User: The target is an SMI1/KNR4 family protein from Acinetobacter.

Target sequence: MPFPLDEKFITAAEQQLGFTFPKKYKAKMQIENGGEFGISFSDEYEDGDDIEPWWLFSFQDTSDVKRTKRTMNHLIAENKTIREIEGFPENSIAIAYNHTGDYLLMRAEESLQLSEEIYLRRHEYSDFISLAANSIEDFLAQ

Starting binder, 86 residues: MKIKLKKLTKKKLEMIAFFAKALAKRFKDVKDIDDLSAEEIKKKIKESKDEAVKYFKGKGYDEADLGFLENFARMVVDMIKDKFLD

Predicted complex (target, then binder):
């Protein structure tokens, strides 16, 4: 489903957003633009190996009609509405979502450089942001 | 790798059922998804999602419940775009 991405499309997104993405994230997205992945977790009332699906937002890729359709829900377009959610943290970009309404996000502090750390915002606890992984690499390896 | 969806509550199942009917209505005359532009596909899904959001907001579902519909609609877009893989 995901596909290789020319770096120029990441650069264009950075210019549109006003943020710079971290190196490990850019490297991953150039090899595989977007993607679906799972996180194992346990629930109080379920067996402990349920996997929750997450989808990475792709970067927009307009190199042809198929790529344009494959990236129709790209990161720039989706963040326009996500970042308007009441209480969504400032200086943050959503990079992934799950089917229950949660987001993974990257944050910038003072520099407009998004950090490698991946944070989780759960829809049920909108003012509670927790560290999910130290990098996209570590998150995808879970 | 096949990823299994987390257990869904009755509220979520009701929202999915309504949204699915709204989608079916808007896609019923589409013979080939390849004939639709990205904009047309997104519009059909957005209109279906907006119809569902309006209905469940009227039933008193809160913003957390409605956030589920938003992300479920995103998942449908992701599923449809798989048809454009090489």
């Amino acid at each position: 489903m995901p596909f290789p991405l020319d770096e120029k499309f990441i650069t264009a997104a950075e210019q549109q957003l006003g943020f710079t993405f971290p190196k490990k994230y850019k490297a991953k997205m150039q090899i595989e633009n977007g993607g679906e992945f799972g996180i194992s977790f346990s629930d109080e009332y379920e067996d402990g190996d349920d996997i929750e699906p997450w989808w990475l937002f792709s970067f927009q890729d307009t190199s042809d009609v198929k790529r344009t359709k494959r990236t129709m829900n790209h990161l720039i377009a989706e963040n326009k509405t996500i970042r308007e959610i009441e209480g969504f943290p400032e200086n943050s970009i959503a990079i992934a979502y799950n089917h229950t309404g949660d987001y993974l996000l990257m944050r910038a502090e003072e520099s407009l450089q998004l950090s490698e750390e991946i944070y989780l915002r759960r829809h049920e606890y909108s003012d509670f942001i927790s560290l999910a992984a130290n990098s996209i690499e570590d998150f995808l390896a879970q | 790798m096949k990823i299994k969806l987390k257990k869904l509550t009755k509220k979520k199942l009701e929202m999915i059922a309504f949204f699915a009917k709204a989608l079916a209505k808007r896609f019923k005359d589409v013979k080939d998804i390849d004939d639709l532009s990205a904009e047309e596909i997104k519009k059909k899904i957005k209109e279906s999602k907006d119809e569902a959001v309006k209905y469940f907001k009227g039933k008193g579902y809160d913003e957390a419940d409605l956030g589920f519909l938003e992300n479920f609609a995103r998942m449908v877009v992701d599923m449809i775009k798989d048809k454009f893989l090489d």

Where does this minibinder sit?

Model: Mainly its third helix lies across target strand residues W55, Y97 and Y103, loop residues M72, N73, H99 and T100, and helical residues including K69, R70 and E78. All structures and changes in binding described here are computed, with none measured.

User: What does K12R do in the binder's first helix?

Model: Predicted binding is improved. The lysine has no lasting target contact, whereas arginine packs against target T100, hydrogen-bonds to H123 and forms a salt bridge with E124. Its broad guanidinium group probably bridges these neighbours more easily. This mutant becomes the working design.

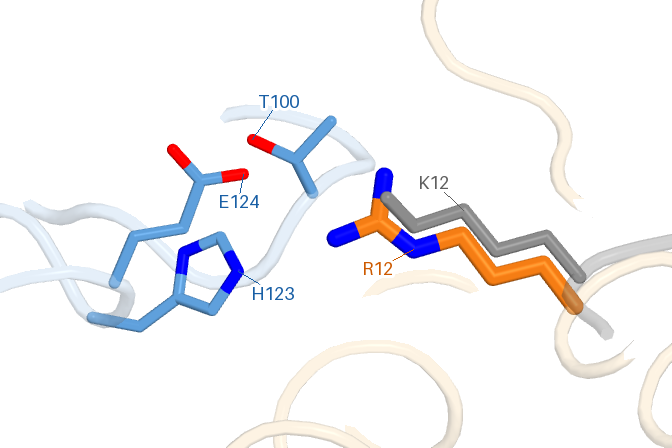
K12R beside target T100, H123 and E124, with the old side chain gray, the new orange and target residues blue. These views use one predicted model apiece and draw its polar contacts as dashes; a bond that most other predictions lack is treated as absent in the text.

User: And N71W, in helix 3?

Model: It underperforms badly in silico. Asparagine nestles among target Y97, H99, G101 and Y103, hydrogen-bonding to Y103 and the backbone of N98 and D102. Tryptophan yields no reliable pose, probably being too bulky for this polar niche.

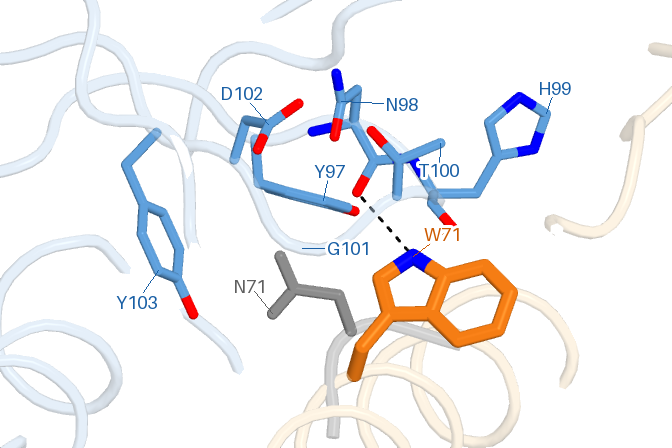
N71W with target Y97 through Y103.

User: How about R74M/L85A?

Model: Predicted affinity is far lower. In helix 3, R74 lies against target F57, I82 and Y97, pairs with E78 and hydrogen-bonds to Y103, while the tail's L85 touches target R70. The mutant cannot be placed confidently. Methionine lacks arginine's polar tip, but either replacement could contribute.

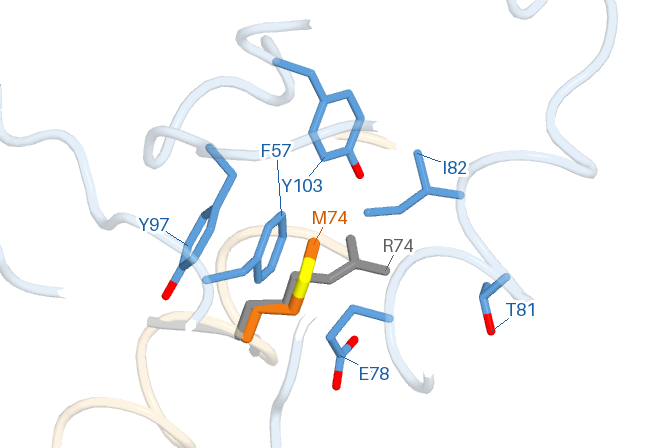
R74M with target F57, E78, I82, Y97 and Y103.

User: What about K4M/L5M, in the N-terminal loop?

Model: Predicted binding is reduced. Position 4 gives up packing on target F41 and only grazes P53 and H99, while position 5 still rests on H99. Binder R12 also loses its salt bridge. The lost packing may matter, though neither replacement is isolated.

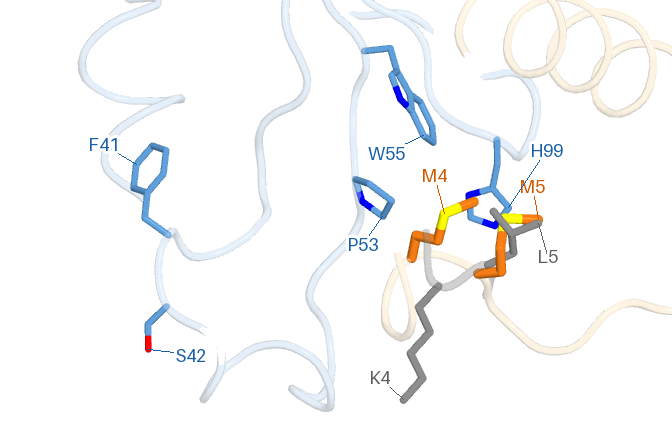
K4M/L5M near target F41, P53 and H99.

User: And K4E/K42L?

Model: This pair strongly underperforms in silico. Glutamate keeps the contact with target F41 but sits near acidic D50 and E52, suggesting repulsion. In helix 2, leucine retains packing on target M72 but loses lysine's hydrogen bond to its backbone. Binder L5 and K6 also let go of target H99.

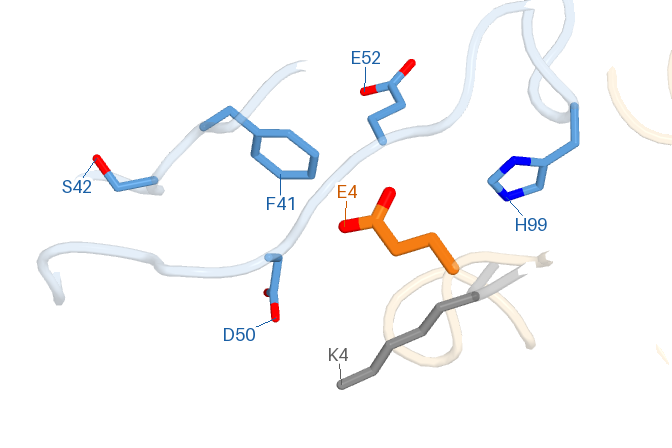
K4E near target F41, D50 and E52.

User: What happens with E63K/R74Q?

Model: Predicted affinity drops sharply, and no dependable pose emerges. Binder E63, in helix 3, has no steady contact to lose. That casts suspicion on glutamine, which is shorter than arginine and cannot form the salt bridge with target E78.

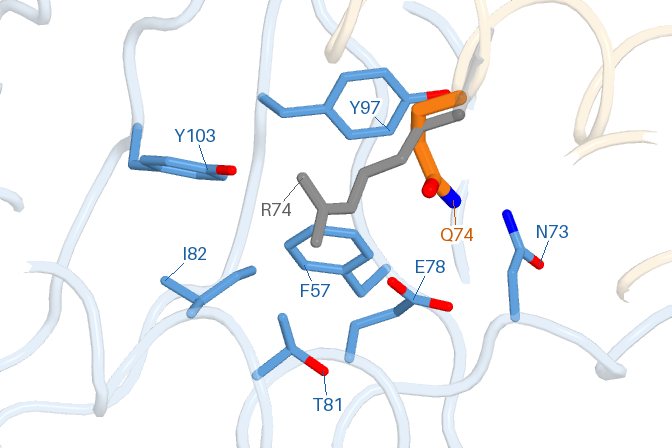
R74Q with target F57, E78, Y97 and Y103.

User: How does A64Y/D82W fare in helix 3?

Model: Predicted binding is essentially unchanged. Both original residues only brush the target. Tyrosine now packs against target H123 and E124, and tryptophan against target M1, P2 and R70, but binder N71 loses contacts with Y97, D102 and Y103. Gains and losses may cancel, and the pair is not kept.

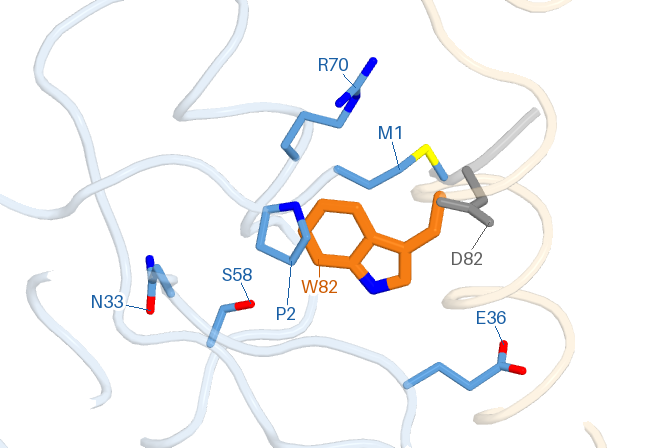
D82W near target M1, P2 and R70.

User: And G67A, in the same helix?

Model: It outperforms the working design in silico. Glycine only skims target G101, whereas alanine packs against H123. The methyl group may fill a small gap and steady the helix, even though binder R12 loses its salt bridge with target E124. G67A is carried forward.

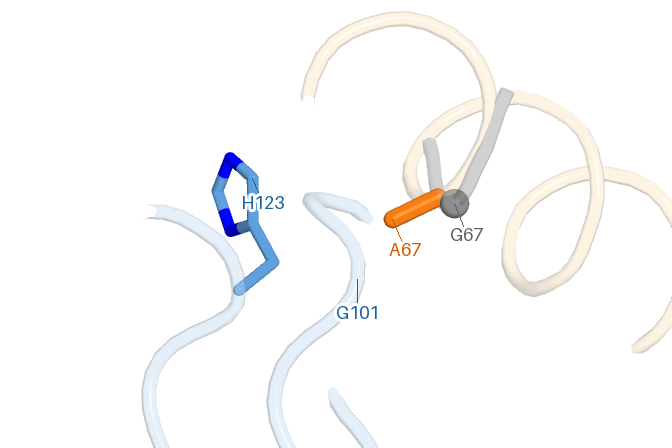
G67A with target G101 and H123.

User: What about L36M, in the loop before helix 2?

Model: Predicted affinity stays about level. Both residues hydrogen-bond to target K69 through their own backbone, so the side chain probably matters little. Leucine stays.

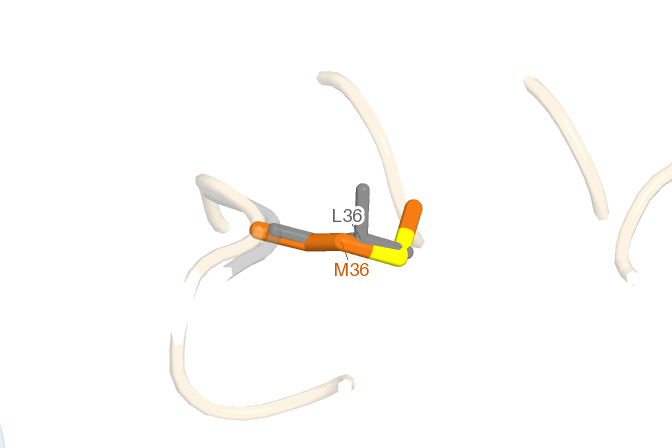
L36M, with no target residue near enough to draw.

User: And D78F, in helix 3?

Model: Predicted binding is greatly reduced. Aspartate touches target W55 and hydrogen-bonds to N73 and Y97. Phenylalanine packs against W55 and E36 but makes neither bond, and binder M75 loses its backbone bond to Y97. Hydrophobic bulk seems a poor substitute for that polar network.

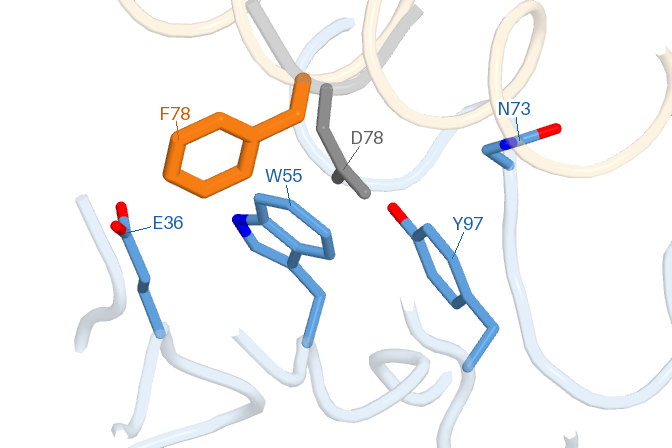
D78F with target E36, W55, N73 and Y97.

User: What does K7R/R12V do?

Model: It underperforms in silico. At loop position 7, arginine adds salt bridges to target E52 and E124 while remaining against T100 and near positively charged R122. Valine, however, loses R12's contacts with target T100 and H123. That loss plausibly outweighs the new bridges, consistent with the K12R result.

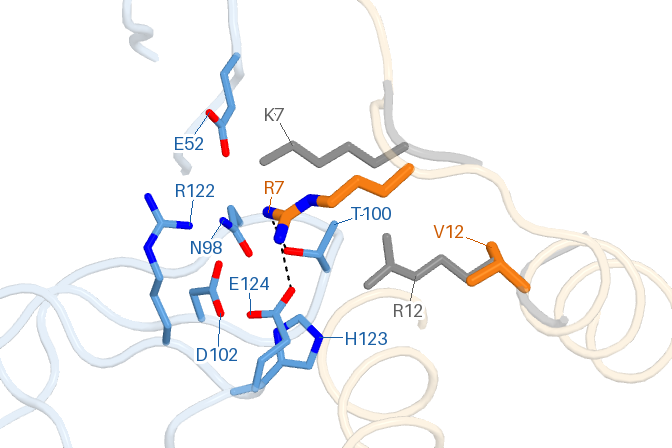
K7R/R12V near target E52, T100, R122, H123 and E124.

User: How about K6E/R74Y?

Model: Predicted affinity is much lower, with no trustworthy pose. In the working design, loop residue K6 bonds to target H99 through its backbone. Tyrosine cannot reproduce R74's charge pairing with target E78, although the charge reversal at position 6 could also hurt.

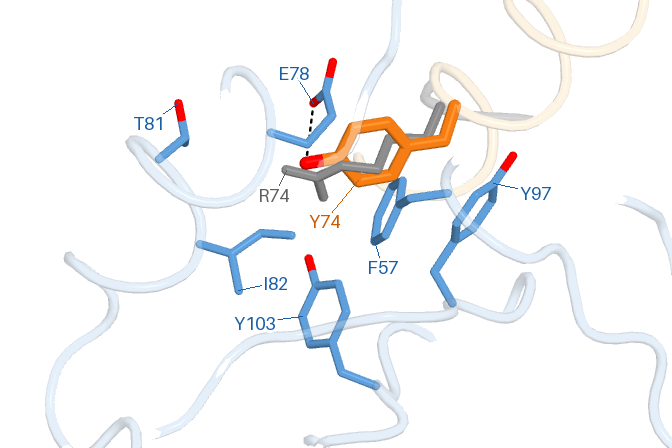
R74Y with target F57, E78, T81, Y97 and Y103.

User: And D62S/K81G?

Model: Predicted affinity is higher. Loop position 62 has no steady contact before or after. In helix 3, glycine surrenders K81's packing on target R70 and N73 and its hydrogen bond to N73. Elsewhere, binder A38 gains target T68, K42 pairs with E78, and R74's backbone bonds to N73. Removing lysine may let the binder settle differently, but neither replacement can be credited alone. Both join the working design.

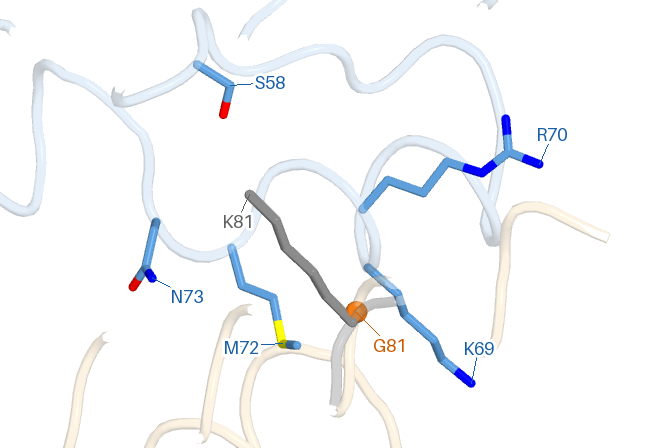
K81G near target K69, R70, M72 and N73.

User: What about K42V/R74L?

Model: The mutant heavily underperforms in silico. Valine still touches target M72, and leucine F57 and Y97, but both salt bridges to E78 disappear, along with hydrogen bonds to M72, N73 and Y103. Binder K46 picks up E78, apparently without compensating. Nonpolar packing alone seems insufficient here.

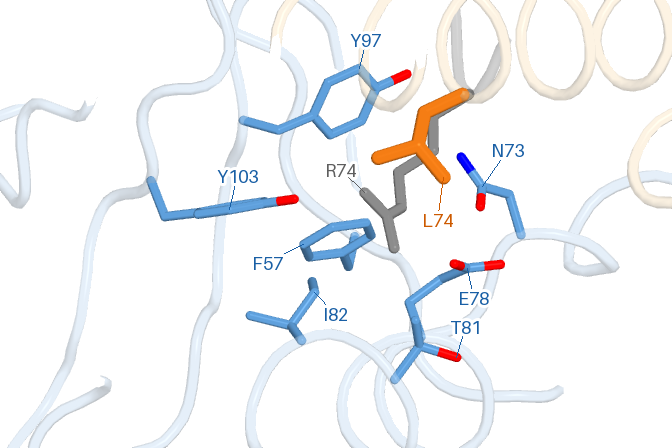
R74L with target F57, N73, E78, Y97 and Y103.

User: And A38R, in helix 2?

Model: Predicted binding is reduced. Alanine fits against target T68, K69 and M72. Arginine loses K69, and binder D86 loses its salt bridge to target K66, although polar contacts form elsewhere. A long, positive side chain probably suits this lysine-rich stretch poorly.

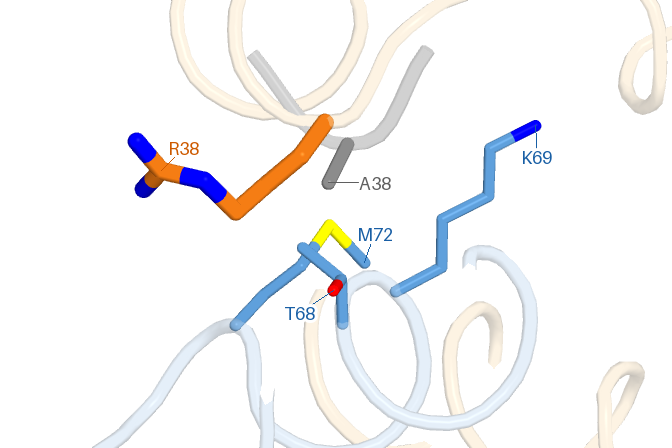
A38R with target T68, K69 and M72.

User: What does F68N do in helix 3?

Model: It gives lower predicted affinity. Phenylalanine covers target H99 and T100. Asparagine keeps T100 and bonds to its backbone but loses H99, while binder K7 and R12 shed contacts nearby. The ring likely supports this whole patch.

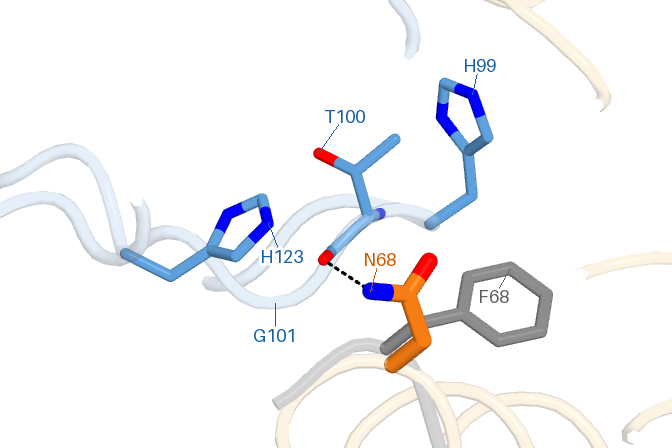
F68N near target H99, T100, G101 and H123.

User: Which design comes out best overall?

Model: The one carrying K12R/D62S/G67A/K81G, whose predicted binding is greatly improved over the start, with a confidently modelled interface.

Final sequence: MKIKLKKLTKKRLEMIAFFAKALAKRFKDVKDIDDLSAEEIKKKIKESKDEAVKYFKGKGYSEADLAFLENFARMVVDMIGDKFLD

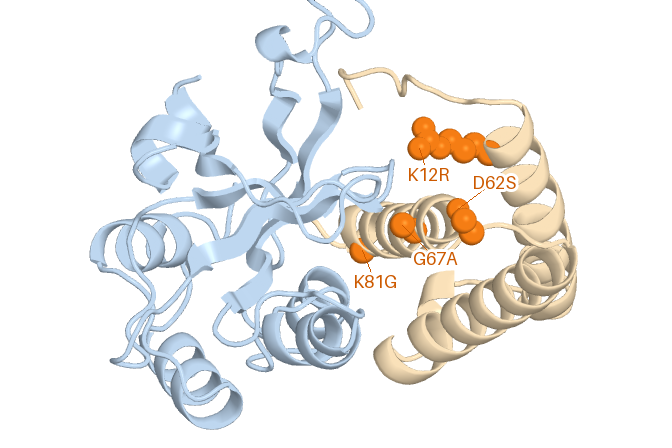
The final complex, target pale blue and binder pale orange, with side chains that differ from the start as orange spheres.

User: So what does this target want from a binder?

Model: The predictions favor a polar core on helix 3: compact N71 bonding to the backbone of target N98 and D102, D78 bonding to N73 and Y97, and R74 pairing with E78 beside aromatic residues. Every mutant lacking R74 does far worse in silico, though each carries a second replacement.

Around that core, they favor binder R12 and a small A67 against target H123, aromatic F68 over H99 and T100, and a small A38 beside K69. Binder K42 usefully reaches target M72 and E78, while S62 and G81 are supported only as a pair.

They argue against bulky aromatics at binder positions 71 and 78, arginine at 38 and, more tentatively, negative charge at 4, near target D50 and E52. Extra contacts at the rim do not necessarily raise predicted affinity.